# Mutational analysis of an antibody Fv against a ribonuclease P protein

The target is the ribonuclease P protein component from a Planctomycetota bacterium.

Target sequence: MTSETTNQCLPRNVQLRSKRDYADVYANGVRVRGKYMRIVAAPTTKEVGARMGLSVGRKFESSAVSRNRVRRVLREAFRLQRHQLPALDLILIPNARGRSYRTPIIEDELLQLCADAWSKIEQG

Starting Fv, numbered sequentially along each chain: VH: EVQLQQSGPELEKPGASVKISCKASGYTKKNYFMNWVKQSNGKSLEWIGNIQTKIDYTSYNQKFKGRATLTVDKSSSTAYMQLKSLTSEDSAVYYCARSINFEYGMDYWGQGTTLTVSS VL: DIQMTQSPASLSASVGETVTITCRASKNIYKYLAWYQQKQGKSPQLLVYNADKLAEGVPSRFSGSGSGTQFSLKINSLQPEDFGSYYCQHGSSRLLTFGGGTKLEIK

All structures and outcomes here come from computational prediction, and no binding has been measured.

## The heavy-chain loops and CDR-L1

The first variant combines VH N31V, F33A and F102T. In the starting design, VH N31 hydrogen-bonds to target Q84, VH F33 packs against the same residue, and VH F102 rests on target G49. With these mutations in place, the Fv is predicted to bind far worse, and no reliable pose emerges. Removing two aromatic rings may cost packing, but the individual effects cannot be separated.

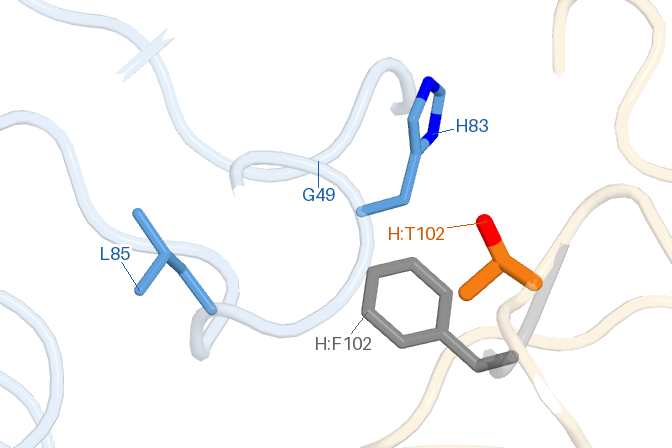
VH F102T is overlaid on the starting pose near target G49, H83 and L85, with the old side chain gray, the new one orange and target residues blue. The close-ups each come from a single predicted structure, whose polar contacts are dashed; the description keeps to bonds found in a majority of the models.

VH K54D reverses the charge of a CDR-H2 lysine that forms a salt bridge with target D108 and lies against L111. Placed in the working design, still the starting Fv, it shifts predicted binding sharply for the worse and leaves the pose uncertain. Aspartate probably repels D108, and it lacks the long aliphatic stem that lysine offers L111.

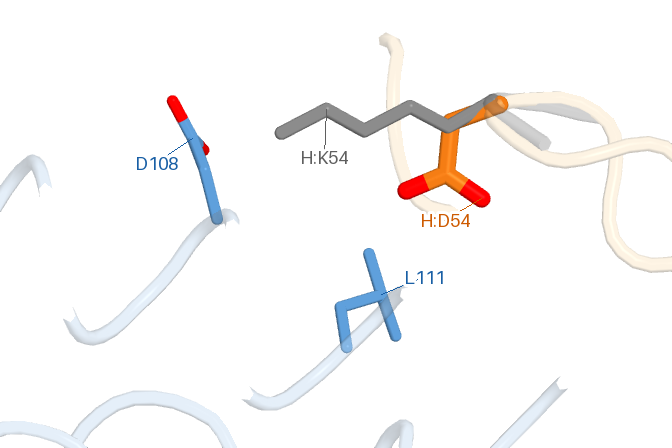
VH K54D is overlaid on the starting pose beside target D108 and L111.

In CDR-L1, VL N28L and Y30E replace an asparagine that grazes target E47 and a tyrosine that packs against V48. The pair appears to lower predicted affinity, and the Fv has no dependable placement. A glutamate would cover V48 poorly and bring negative charge near E47, although neither mutation is tested alone.

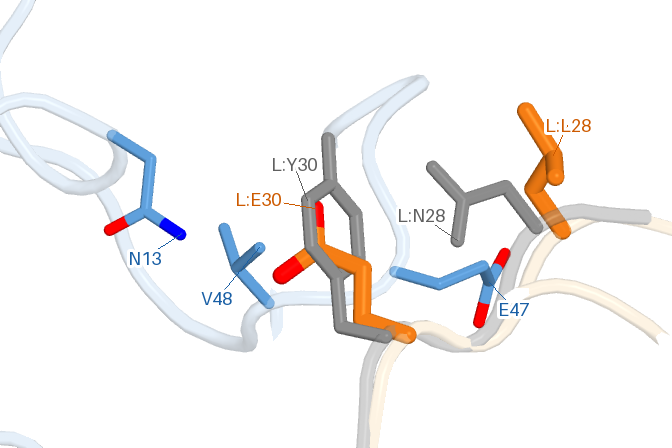
VL Y30E and N28L are overlaid on the starting pose near target N13, E47 and V48.

## CDR-H2 and CDR-L3 near target W118

The next variant carries VH I55V with VL R94K and L96S. VH I55 contacts target L111, VL R94 lies against W118, and VL L96 has no persistent partner on the target. The modelled complex forms less readily, without a well-defined pose. Lysine may replace arginine's flat guanidinium poorly against a tryptophan, or serine may loosen CDR-L3.

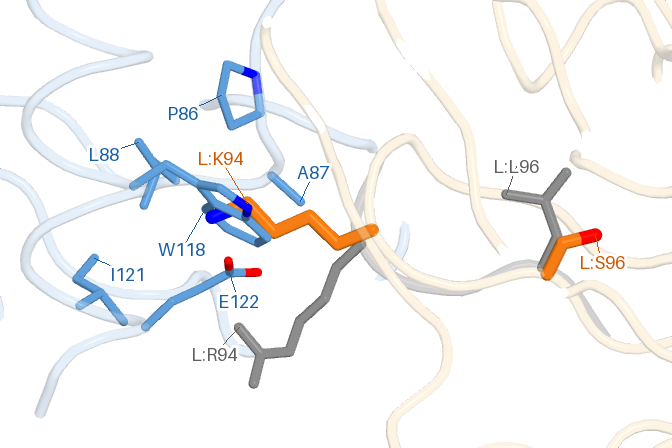
VL R94K and L96S are overlaid on the starting pose near target P86, A87, W118 and E122.

VH T58I removes the hydroxyl from a CDR-H2 residue that only brushes target W118. Given this mutation, the model expects diminished binding and settles on no pose. So slight a contact does not explain the loss.

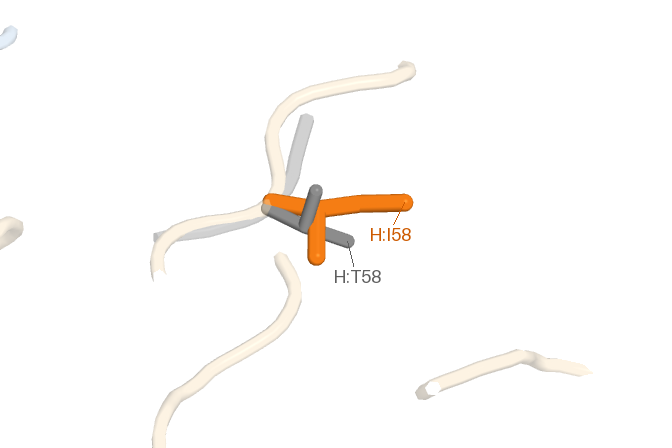
VH T58I is overlaid on the starting pose, with no target residue close enough to draw.

VH E103L is paired with VL S93W. The CDR-H3 glutamate hydrogen-bonds to and packs against target H83, while the serine lightly touches L85 and P86. The computed verdict on binding is unfavorable, and the pose is unreliable. Leucine cannot make the side-chain hydrogen bond to H83, which is one possible cause.

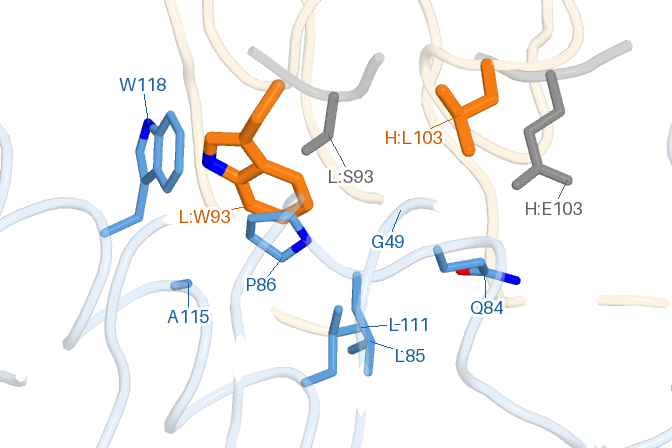
VL S93W and VH E103L are shown with target residues including Q84, L85, P86 and W118.

VH S59T adds a methyl group to another residue at the fringe of target W118. With it, the Fv is predicted to bind about the same, and the variant is not retained. The threonine makes no lasting target contact, while VH I55 gains packing on target D108 and VH F33 loses its contact with Q84. This peripheral site seems to tolerate a small change.

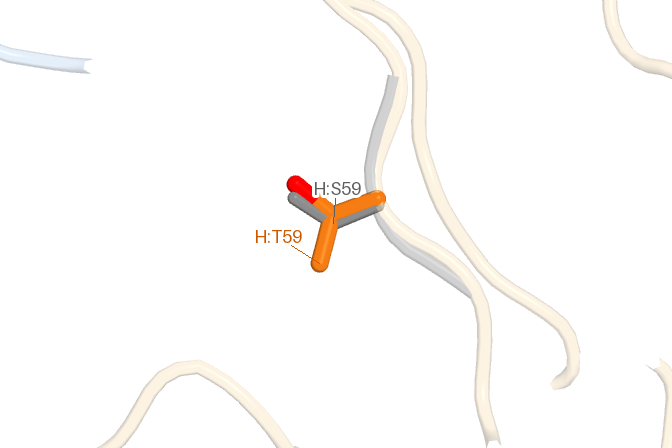
VH S59T is shown with the old binder overlaid on the new pose and no target residue within drawing range.

VL S93I puts a branched hydrophobic side chain where serine skims target L85 and P86. In the working design, it shifts predicted binding unfavorably and yields no trustworthy pose. Isoleucine may fit awkwardly in this part of CDR-L3.

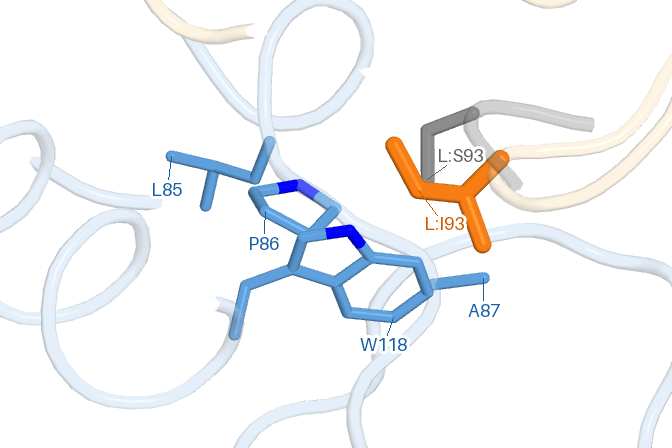
VL S93I is overlaid on the starting pose near target L85, P86, A87 and W118.

VL S93W returns, this time with VH Q52L, which replaces a glutamine hydrogen-bonded to target Q84. Predicted affinity seems to stay about where it was, so the working design is unchanged. The pose shifts: the tryptophan packs against target L85, P86, A115 and W118, VL R94 reaches E122, and VH L52 just grazes L111. The VH Q52 hydrogen bond is gone, as is the packing of VH F33 on Q84 and VH F102 on G49. These gains and losses plausibly cancel.

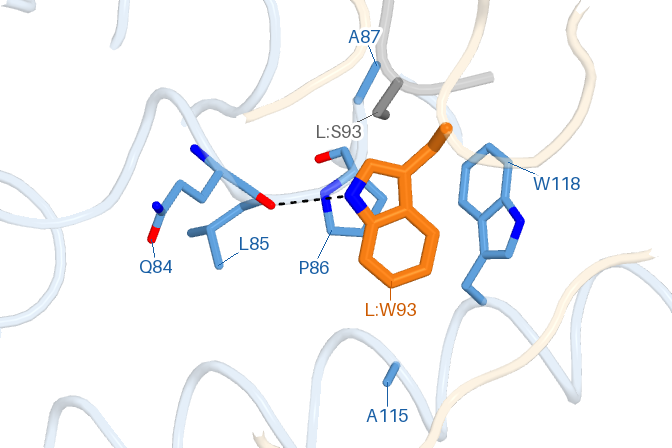
VL S93W is shown among target Q84, L85, P86, A87, A115 and W118.

VL S93L tries leucine alone in place of the same light contact with target L85 and P86. The complex is predicted to form less readily, and its geometry is uncertain. Neither aliphatic replacement suits this site, yet the larger tryptophan is accommodated alongside VH Q52L, so size alone is unlikely to be the reason.

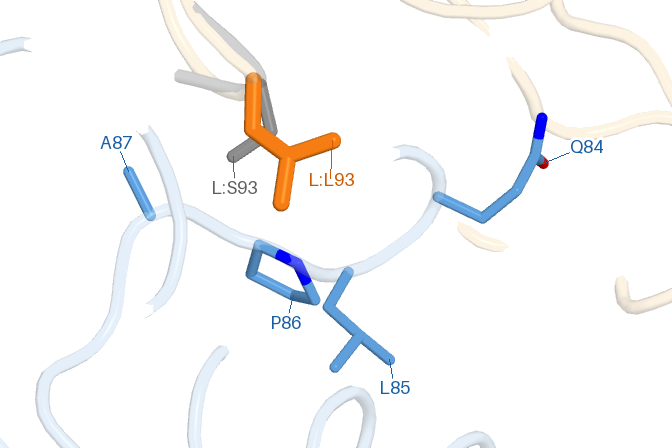
VL S93L is overlaid on the starting pose near target Q84, L85, P86 and A87.

## The heavy chain along target Q84 and L111

VH N31V and I100V alter two residues that hydrogen-bond to target Q84, the CDR-H3 isoleucine doing so through its backbone. The model expects weaker binding and finds no convincing pose. Valine could keep the backbone bond at VH 100 but not an amide bond at VH 31; the contacts do not establish which mutation matters.

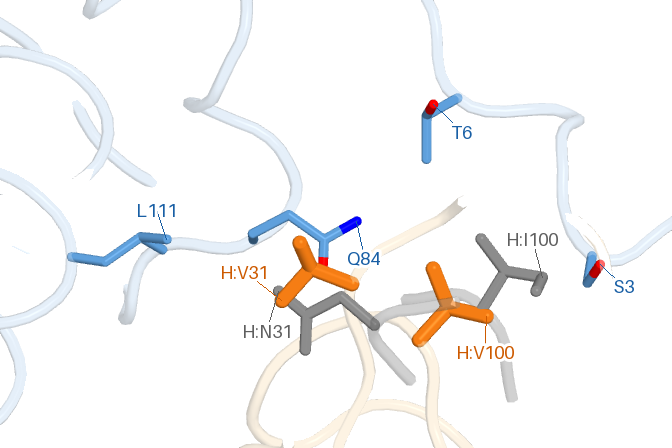
VH I100V and N31V are shown with target S3, T6, Q84 and L111.

VH I55N substitutes a polar amide for the isoleucine resting on target L111. The predicted verdict is strongly unfavorable, with no reliable pose. Asparagine would probably give up hydrogen bonds to water without finding a partner on the leucine.

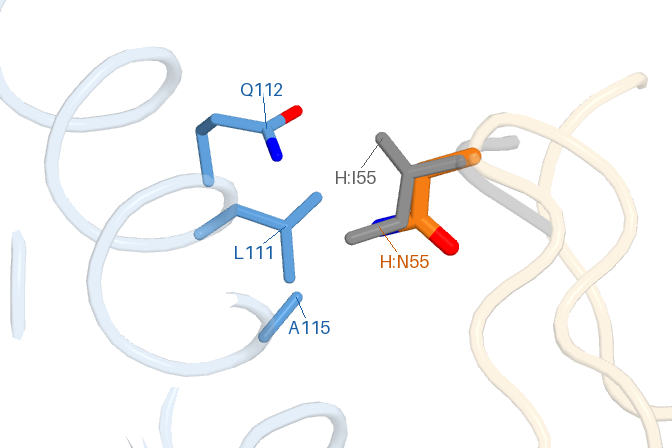
VH I55N is overlaid on the starting pose beside target L111, Q112 and A115.

VH N101W enlarges a CDR-H3 residue that packs against target H83. With tryptophan here, the Fv is predicted to bind worse and cannot be placed with confidence. The indole may be too bulky for this spot.

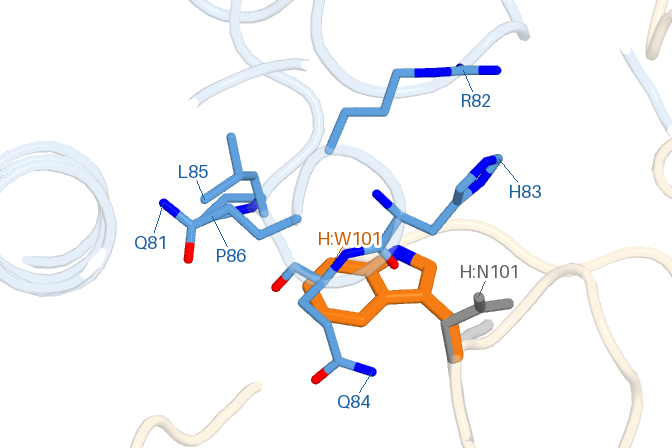
VH N101W is overlaid on the starting pose along target Q81 to P86.

The next variant combines VH K29E, I55V and I100E. VH K29 has no stable target contact, VH I55 meets target L111, and the VH I100 backbone bonds to Q84. Together they shift predicted binding favorably, and this becomes the working design.

In an altered pose, VH V55 packs against target L111, Q112 and A115, VH E100 keeps the backbone bond, and VH E29 still has no steady contact. New hydrogen bonds link VH Q52 to the target Q84 backbone, the VH F102 backbone to that of H83, and VL Y32 to H83. The smaller valine may seat better on the helix, but it also appears in an earlier variant that fared worse, so the credit belongs to the combination.

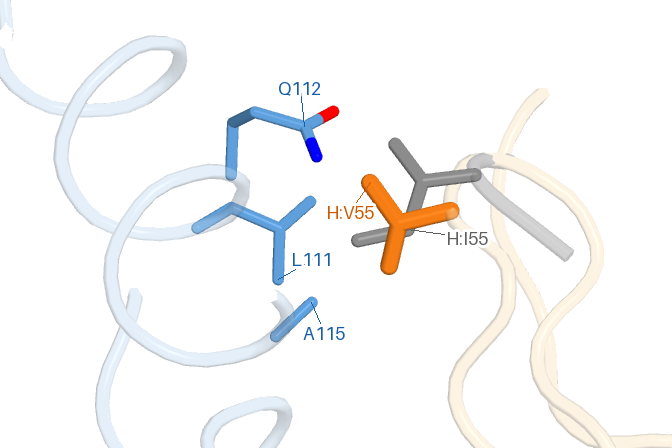
VH I55V is shown against target L111, Q112 and A115.

## Around target H83 and Q84

VH F33N, Q52L and Y104H replace residues that, respectively, pack on target Q84, hydrogen-bond to its backbone and contact target M1. Predicted affinity appears far lower than for the working design, and no clear pose remains. Losing both the ring and the hydrogen bond at Q84 is a plausible cause, though VH Y104H may contribute.

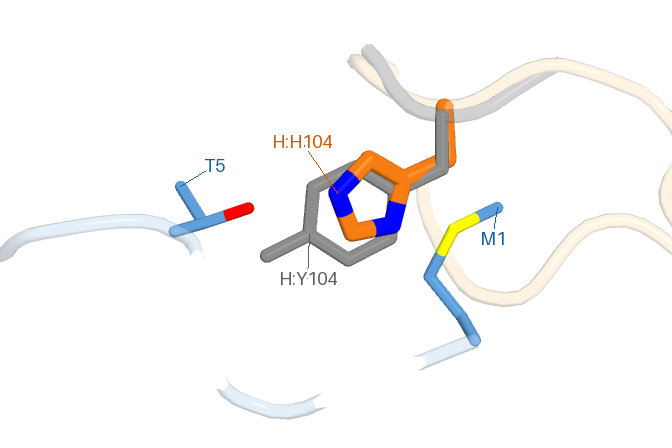
VH Y104H is overlaid on the working design's pose near target M1 and T5.

VH N31V is now tested alone, removing the asparagine's hydrogen bond to target Q84. The modelled complex forms more readily, and the mutation joins the working design. Valine packs against Q84, while the VH Q52 bond moves from that residue's backbone to its side chain. VH Y57 gains a bond to the Q84 backbone and packing on A115. Neighbors apparently satisfy Q84's polar groups, letting a nonpolar residue serve here. The earlier losses with VH N31V may therefore reflect its companion mutations or the different background.

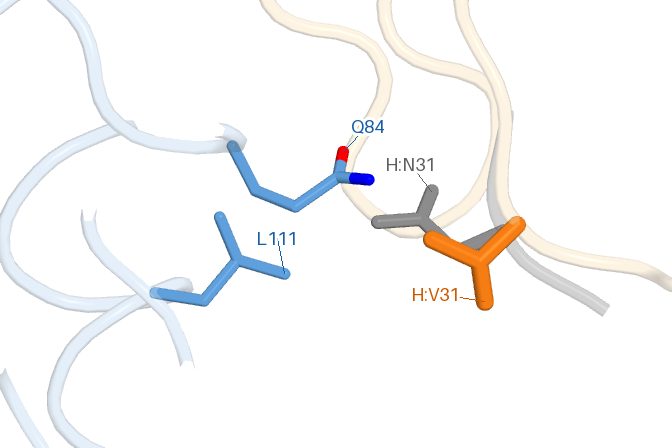
VH N31V is shown with target Q84 and L111.

VH D56G and F102W change an aspartate without a steady target contact and a phenylalanine that packs on target H83 and shares a backbone hydrogen bond with it. The model expects improved binding, and both are carried forward. The tryptophan keeps that bond, packs against target V48, G49, H83 and Q84, and makes hydrogen-bond contacts with the backbone of R82, H83 and L85. VL Y32 loses its hold on H83, and VL S93 loses a bond to the L85 backbone. The indole's larger surface and NH donor offer a likely explanation, although VH G56, which has no steady contact, could help through loop conformation.

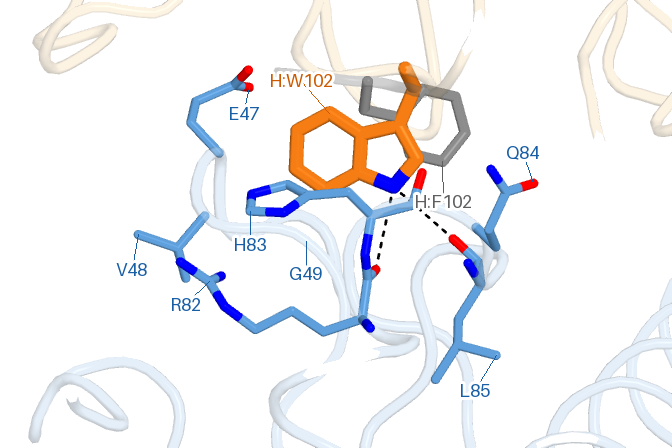
VH F102W is shown among target E47, V48, G49 and R82 to L85.

## The interface as a whole

The best design carries VH K29E, N31V, I55V, D56G, I100E and F102W, with VL unchanged. It is predicted to bind far better than the starting Fv, with a confidently modelled interface.

Final sequence: VH: EVQLQQSGPELEKPGASVKISCKASGYTEKVYFMNWVKQSNGKSLEWIGNIQTKVGYTSYNQKFKGRATLTVDKSSSTAYMQLKSLTSEDSAVYYCARSENWEYGMDYWGQGTTLTVSS VL: DIQMTQSPASLSASVGETVTITCRASKNIYKYLAWYQQKQGKSPQLLVYNADKLAEGVPSRFSGSGSGTQFSLKINSLQPEDFGSYYCQHGSSRLLTFGGGTKLEIK

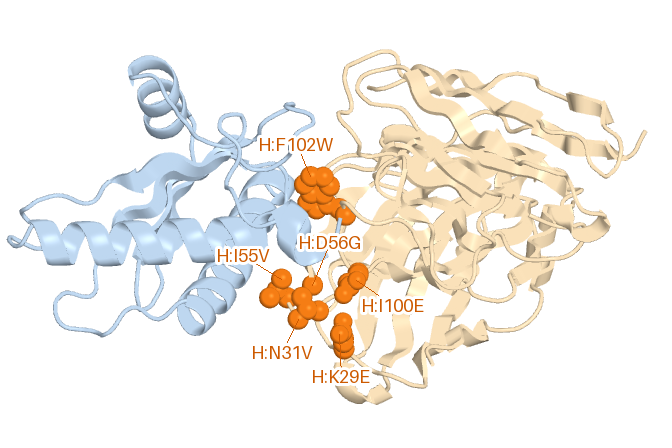
The final complex shows the target in pale blue, the Fv in pale orange and the mutated side chains as orange spheres.

The predictions favor an interface centered on target H83 and Q84. Around Q84, they favor nonpolar packing from VH V31 and F33, with hydrogen bonds from VH Q52, Y57 and the E100 backbone. At H83, they favor a compact VH N101, a hydrogen-bonding VH E103 and, in combination with VH G56, a tryptophan at VH 102 that reaches V48 and G49.

Along the target helix, they favor a positive VH K54 opposite D108 and a small hydrophobic residue at VH 55 against L111 and A115, with VH Y57 covering P86 and W118. At the edges, VL Y30 packs on target V48, and the final model pairs VL R94 with E47 and VH K65 with E122.

The predictions most strongly disfavor aspartate at VH 54 and asparagine at VH 55. They also argue against tryptophan at VH 101, isoleucine at VH 58, and isoleucine or leucine at VL 93. Replacing VH F33, VH E103 or VL Y30 looks risky, though that evidence comes only from combined mutations.